Engineer: The target is a DUF1573 domain-containing protein from Bacillota.
Target sequence: MKDIIFDEFQNSVSDCLIRHKSILDILTKLQESESRINRAVCKSVTNCGCVKITAKKQEYILDNGEISLDSHLHGEICDHCRDIIESELGNHLFYITSLCNLIDINLYDVLIKELNKIVTLGEYTLR
Starting binder sequence: QDFLSKFYLTEDQQLVAFKNLIQVEKAVLLLEAALGEEEYDEDDEQFLADLQKIYDEFAEAFSQ
Both the structures and the outcomes discussed here are computer predictions, judged at the binding interface, and nothing has been measured. Trial 1 makes three edits to the binder: p.Ser5Trp in helix 1, p.Val28His in helix 2 and p.Glu37Asn in the loop after helix 2. How does it fare?

Analyst: It ranks worse than the starting design, which stays the current lead. Binder Trp5 gains packing on target Leu121, where Ser5 has no steady contact. His28 still rests on target Glu32 and Ser35, as Val28 does, and adds Gln31. Asn37, however, gives up the salt bridge Glu37 makes with target Lys29. Binder Glu32, itself unedited, also loses its salt bridges with target Arg36 and Arg39. The likely cost is this lost charge pairing with a basic patch, but the trial can't say which edit is responsible.

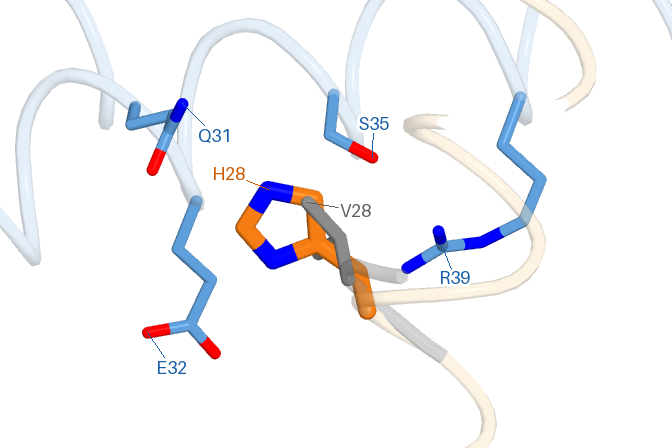
Binder p.Val28His beside target Gln31, Glu32, Ser35 and Arg39, with the old side chain in gray, the new one in orange and the target's residues in blue. Here and below, any dashes link polar atoms that lie close in one sampled model; the description keeps to bonds found in a majority of the models.

Engineer: Trial 2 goes back to the starting design and makes one edit in helix 2, p.Glu25Gln. What happens?

Analyst: Predicted affinity rises, so p.Glu25Gln is carried forward in the new current lead. Glu25 has a hydrogen bond to target Ser35, packs against that residue, and forms a salt bridge with target Arg39. Gln25 gives up the salt bridge. In its place, its side chain hydrogen-bonds to the backbone of Ser35 and to the side chains of Ser35 and Arg39, and it packs on Arg39. A neutral amide probably suits this polar spot because the added hydrogen bonds make up for the lost charge.

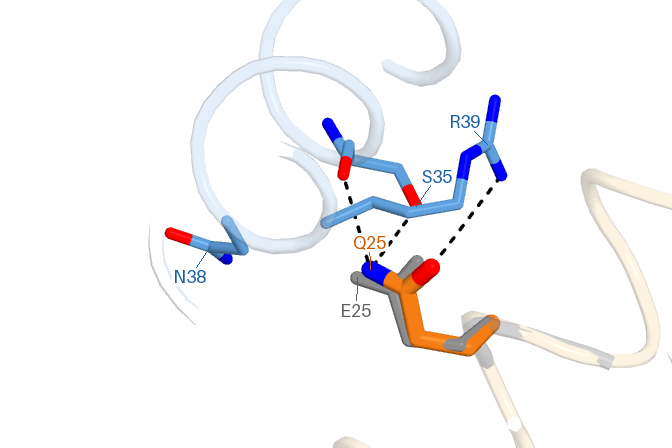
Binder p.Glu25Gln with target Ser35, Asn38 and Arg39.

Engineer: Trial 3 puts p.Leu29Tyr and p.Glu32Ile into helix 2 and p.Glu57Lys into helix 3. Does the current lead change?

Analyst: No, computed binding goes down by a large margin. In the current lead, Leu29 packs on target Arg39, and binder Glu32 has salt bridges with target Arg36 and Arg39 despite sitting close to the target's own Glu32. Glu57 makes only slight contact with target Ala55. The prediction for the variant is too uncertain to read new contacts from. Isoleucine can't form salt bridges, which may account for part of the drop, but the three edits are not separated.

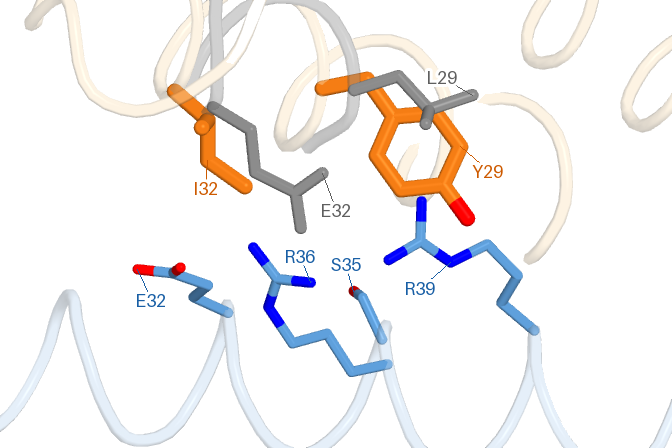
Binder p.Glu32Ile and p.Leu29Tyr with target Glu32, Ser35, Arg36 and Arg39.

Engineer: Trial 4 also has three edits: p.Leu35Pro in helix 2, and p.Glu57Val and p.Ala61His in helix 3. Where does it land?

Analyst: It ranks far worse, and the current lead stands. Leu35 and Glu57 each have only a light touch on the target, at Glu32 and Ala55 respectively, while Ala61 packs on target Ala55 and Lys56. The variant's placement is again too unsure to show what replaces them. Since proline tends to disrupt helices, p.Leu35Pro may harm the binder's own shape, though the other two edits could matter as well.

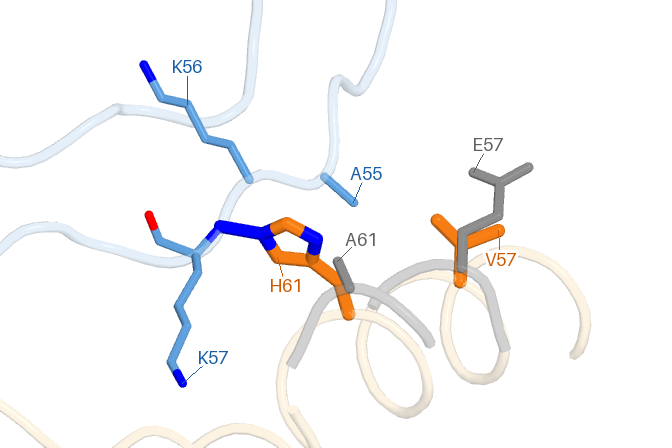
Binder p.Ala61His and p.Glu57Val with target Ala55, Lys56 and Lys57.

Engineer: Trial 5 is a single edit in helix 2, p.Glu32His. What does the prediction say?

Analyst: Predicted affinity falls sharply, and this time one edit accounts for it. Binder Glu32 has salt bridges with target Arg36 and Arg39. His32 has neither; it hydrogen-bonds to the target's Glu32 and packs on it. Nearby, Leu29 loses its packing on target Arg39, and Glu37 loses its salt bridge with target Lys29. Histidine lacks glutamate's firm negative charge, which is probably what the two arginines call for. The current lead keeps Glu32.

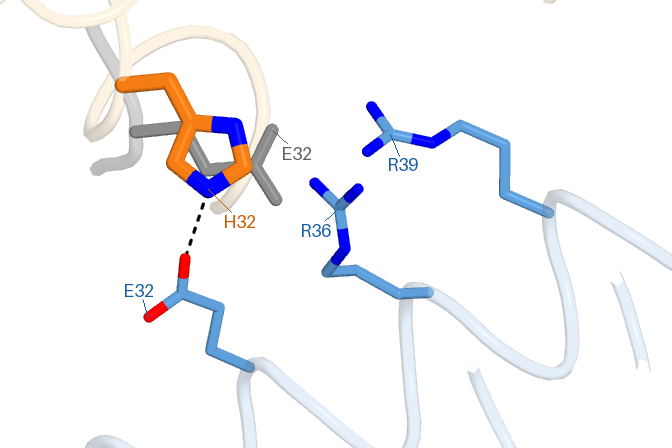
Binder p.Glu32His with target Glu32, Arg36 and Arg39.

Engineer: Trial 6 is p.Leu21Ser, near the start of helix 2. Better or worse?

Analyst: Worse, so Leu21 stays. Leu21 only grazes target Asn38, and Ser21 has no steady contact at all. Gln25 also loses its hydrogen bond to the side chain of target Ser35. Serine is smaller and more polar than leucine, so lost apolar bulk may be part of the cause, but such small contact changes don't fully explain the result.

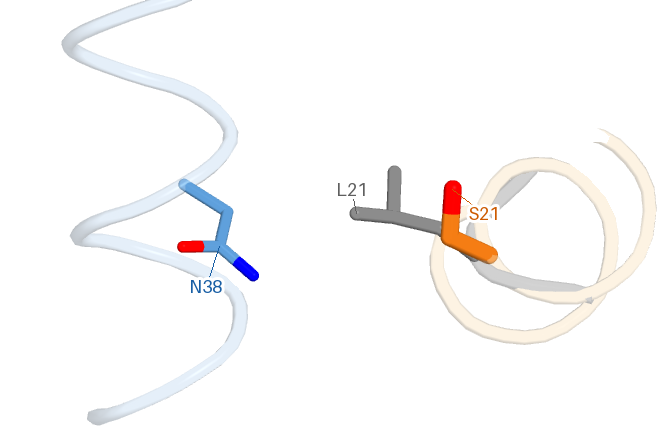
Binder p.Leu21Ser with target Asn38.

Engineer: Trial 7 combines p.Leu29Tyr in helix 2 with p.Ala61Asp and p.Phe62Glu at the end of helix 3. The last two put acids near target lysines. Does that show up in the ranking?

Analyst: Not as a gain: the variant ranks far worse than the current lead. Before the edits, Leu29 packs on target Arg39 and Ala61 on target Ala55 and Lys56. Phe62 packs on target Lys57, and its backbone hydrogen-bonds to that same residue. No dependable pose exists for the variant, so whether the new acids meet the lysines is unknown. Losing the apolar surface of Phe62 may be costly, but the edits come as a set and none can be singled out.

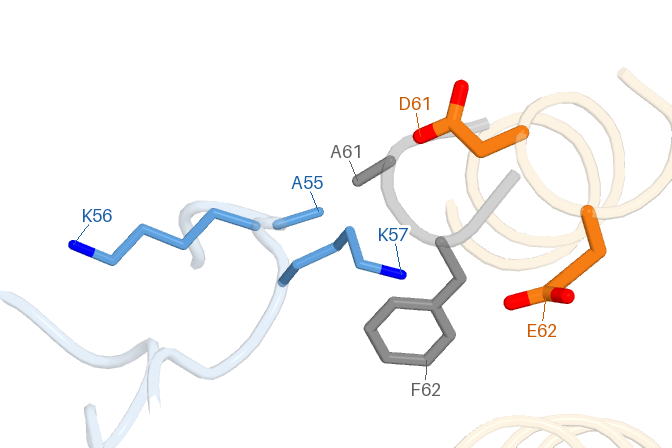
Binder p.Ala61Asp and p.Phe62Glu, laid onto the earlier design's pose, with target Ala55, Lys56 and Lys57.

Engineer: Trial 8 tests position 29 alone, with p.Leu29Ile. How does that compare?

Analyst: Computed binding is about level with the current lead, so the edit isn't carried forward. Leu29 and Ile29 both pack on target Arg39. The two side chains are similar in size and equally apolar, which probably explains why the swap is neutral.

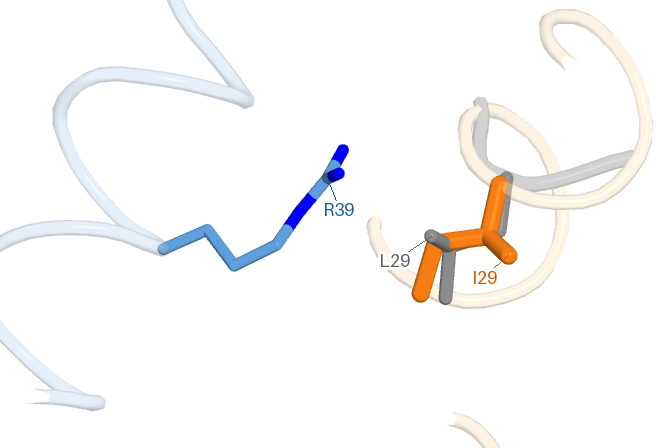
Binder p.Leu29Ile with target Arg39.

Engineer: Trial 9 turns to helix 3 with p.Phe47Gln. What is the effect?

Analyst: Computed binding goes down by a wide margin. Phe47 packs on target Arg39, Cys42 and Lys43. Gln47 loses Arg39 and only brushes Cys42, Lys43, Thr46 and Asn47. Gln25 in helix 2 also loses its hydrogen bond to the backbone of target Ser35. Glutamine lacks phenylalanine's broad aromatic face, and that is the likely reason it fills this site poorly. Phe47 remains in the current lead.

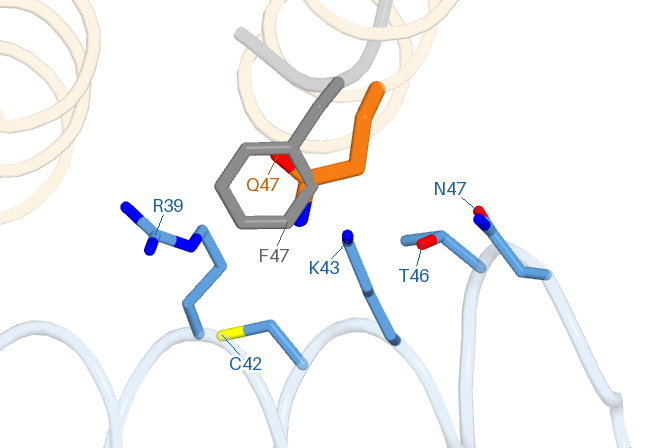
Binder p.Phe47Gln with target Arg39, Cys42, Lys43, Thr46 and Asn47.

Engineer: Trial 10 makes three edits in helix 2: p.Glu11Asp, p.Leu31Arg and p.Gln25Glu, which restores the starting residue at 25. Where does it rank?

Analyst: It ranks worse, and Gln25 stays in the current lead. Asp11 only lightly touches target Lys57, where Glu11 has a salt bridge. Glu25 now packs on target Ser35 and hydrogen-bonds to Asn38, but it sits near the like charge of target Glu34 and lacks Gln25's hydrogen bonds to Ser35 and Arg39. Arg31 keeps Leu31's packing on target Thr28 and adds hydrogen bonds to that residue's backbone and to Gln31. Elsewhere, Val28 gains packing on target Gln31, while binder Glu32 loses its salt bridge with target Arg36. The shorter Asp11 and the repulsion near Glu34 may both contribute, but their shares are unknown.

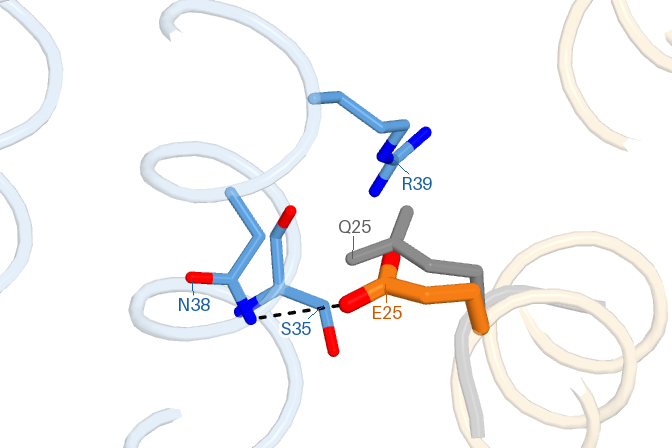
Binder p.Gln25Glu with target Ser35, Asn38 and Arg39.

Engineer: Trial 11 is another set of three: p.Phe7Tyr in helix 1, with p.Leu21Met and p.Val24Glu in helix 2. What comes of it?

Analyst: Predicted affinity rises, and all three edits are carried into the new current lead. Phe7 just touches target Thr125, whereas Tyr7 packs on Leu126. Met21 keeps the light contact with target Asn38 and adds a similar one with Cys42. Glu24 replaces a slight touch on target Ser35 with a spot near the like charge of target Glu34, which would not be expected to help by itself. The contacts therefore don't clearly explain the gain, and it belongs to the set.

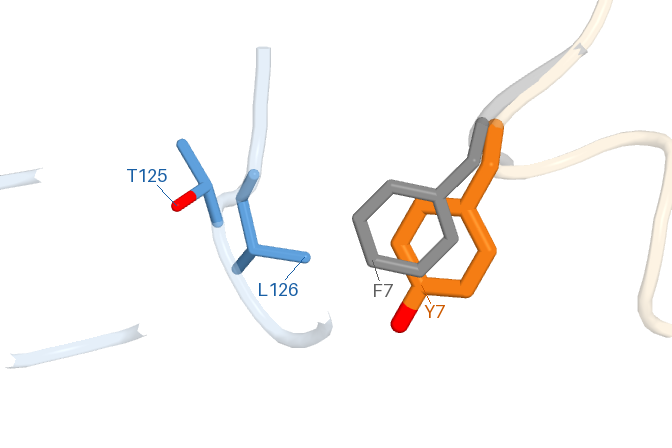
Binder p.Phe7Tyr with target Thr125 and Leu126.

Engineer: Trial 12 returns to position 35 with p.Leu35Trp. Does the ranking move?

Analyst: Hardly: it ranks about the same, and Leu35 is kept. Trp35 packs on target Thr28, Lys29 and Glu32, where Leu35 only skims Glu32. Glu11 also gains a hydrogen bond to the backbone of target Gln58. The contacts don't say why this brings no predicted benefit; a large aromatic at the edge may simply add little.

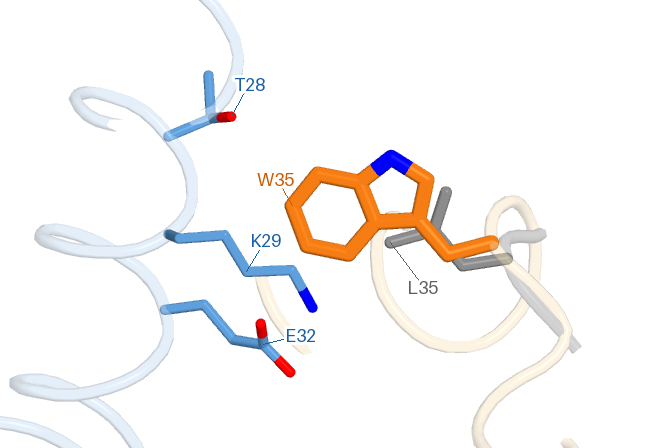
Binder p.Leu35Trp with target Thr28, Lys29 and Glu32.

Engineer: Trial 13 undoes one of the carried edits, with p.Tyr7Phe in helix 1. What does that reveal?

Analyst: Predicted affinity is essentially unchanged, so Tyr7 stays in the current lead. Tyr7 packs on target Leu126, while Phe7 has no steady contact. That packing probably contributes little. It follows that p.Phe7Tyr is not clearly the source of trial 11's gain, although the shares of Met21 and Glu24 remain unresolved.

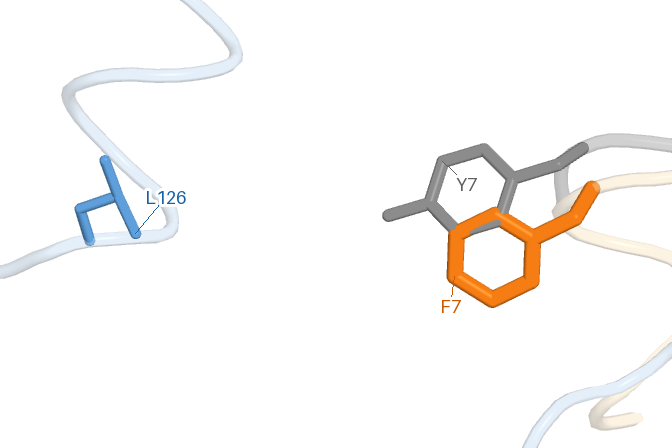
Binder p.Tyr7Phe with target Leu126.

Engineer: Trial 14 changes three apolar residues: p.Leu4Tyr in helix 1, and p.Leu51Val and p.Phe58Trp in helix 3. How does it do?

Analyst: Computed binding goes down a long way. Leu4's light touch on target Tyr60 disappears with Tyr4. Val51 still packs on target Cys42, and Trp58 still packs on Ile53, Ala55 and His72, just as Leu51 and Phe58 do. The losses are at unedited residues: Glu11's salt bridge with target Lys57, Ala61's packing on Lys56, and the hydrogen bond from Phe62's backbone to Lys57. The bulkier tryptophan may disturb the fit around it, but the trial doesn't isolate it. The current lead is unchanged.

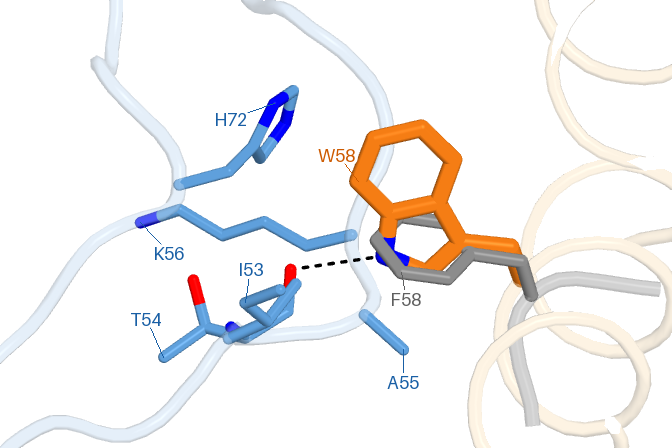
Binder p.Phe58Trp with target Ile53, Thr54, Ala55, Lys56 and His72.

Engineer: Trial 15 takes p.Tyr8Phe in the loop after helix 1, p.Glu24Asn in helix 2 and p.Phe47Leu in helix 3. What is the verdict?

Analyst: It ranks far worse than the current lead. Phe8 actually packs on more of the target, adding Tyr60 and Ile67 to the Leu69 contact that Tyr8 has. Asn24 escapes the like charge of target Glu34 and lightly touches Ser35. Leu47 keeps Phe47's packing on target Arg39 and Lys43 but loses Cys42, and Gln25 loses its hydrogen bond to Arg39. Leucine is apolar but not aromatic, so position 47 may need the ring, though the other edits could share the blame.

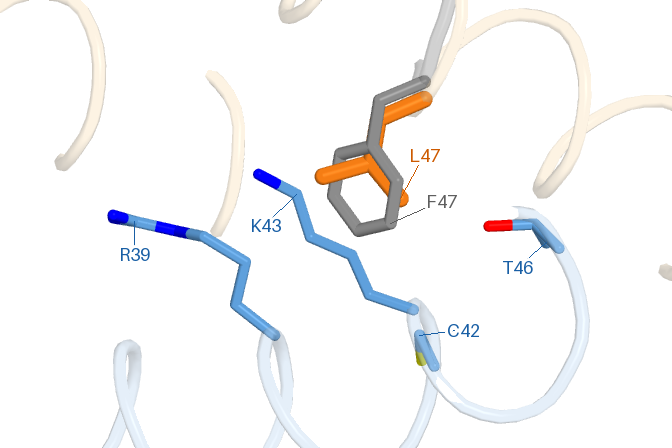
Binder p.Phe47Leu with target Arg39, Cys42, Lys43 and Thr46.

Engineer: Trial 16 comes back to position 32 with p.Glu32Trp. Can a large aromatic work there?

Analyst: Not according to the prediction: affinity falls steeply. Trp32 packs on target Arg36 and Arg39 and hydrogen-bonds to the target's Glu32, but both of binder Glu32's salt bridges are gone. Gln25 loses its hydrogen bonds to the side chains of target Ser35 and Arg39, and Val28 loses its packing on Ser35. Packing on the arginines probably can't replace a negative charge that pairs with them.

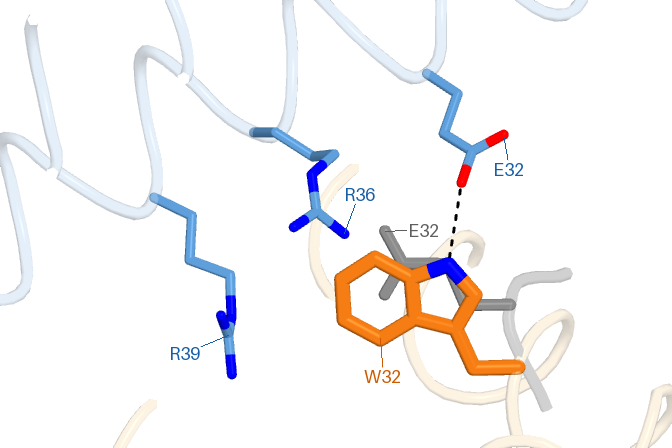
Binder p.Glu32Trp with target Glu32, Arg36 and Arg39.

Engineer: Which design is best overall, and how does it compare with the start?

Analyst: The best is the current lead from trial 11, which combines p.Glu25Gln with p.Phe7Tyr, p.Leu21Met and p.Val24Glu. It ranks far better than the starting design, and its interface is predicted with confidence.
Final binder sequence: QDFLSKYYLTEDQQLVAFKNMIQEQKAVLLLEAALGEEEYDEDDEQFLADLQKIYDEFAEAFSQ

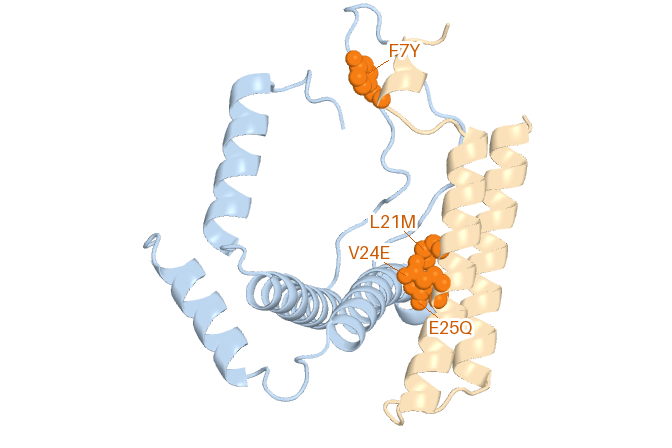
The whole final complex, with the target in pale blue, the binder in pale orange, and the side chains that differ from the start as orange spheres.

Engineer: What, then, does this target want from a binder?

Analyst: The predictions favor an acid facing the basic patch at target Arg36 and Arg39. Glu32 is the clearest case, since histidine and tryptophan each fail badly there on their own. Glu11, near target Lys57, and Glu37, near Lys29, appear to play similar parts, but they were changed only alongside other residues.

Position 25 favors a neutral, hydrogen-bonding glutamine beside target Ser35 and Arg39. Position 47 favors phenylalanine: glutamine alone is far worse, and leucine does badly in a combined trial. Position 29 accepts leucine or isoleucine against Arg39, while tyrosine appears only in sets that fail. Position 21 seems to want an apolar side chain, as serine is worse and methionine belongs to a set that ranks better.

Toward the end of helix 3, Phe58, Ala61 and Phe62 cover target residues 53 to 57 and His72. Every set that alters them ranks far worse, so keeping them is the cautious choice, though none was tested alone. Positions 7 and 35 look more forgiving, as Tyr7 and Phe7 rank alike, and so do Leu35 and Trp35. Proline at 35 appears only in a failed set and is best avoided within a helix.

What to avoid, above all, is trading away the charge at 32 or the aromatic ring at 47. Nor should extra contact be taken as a gain in itself: Trp35 and Phe8 both touch more of the target, yet neither trial improves the predicted binding.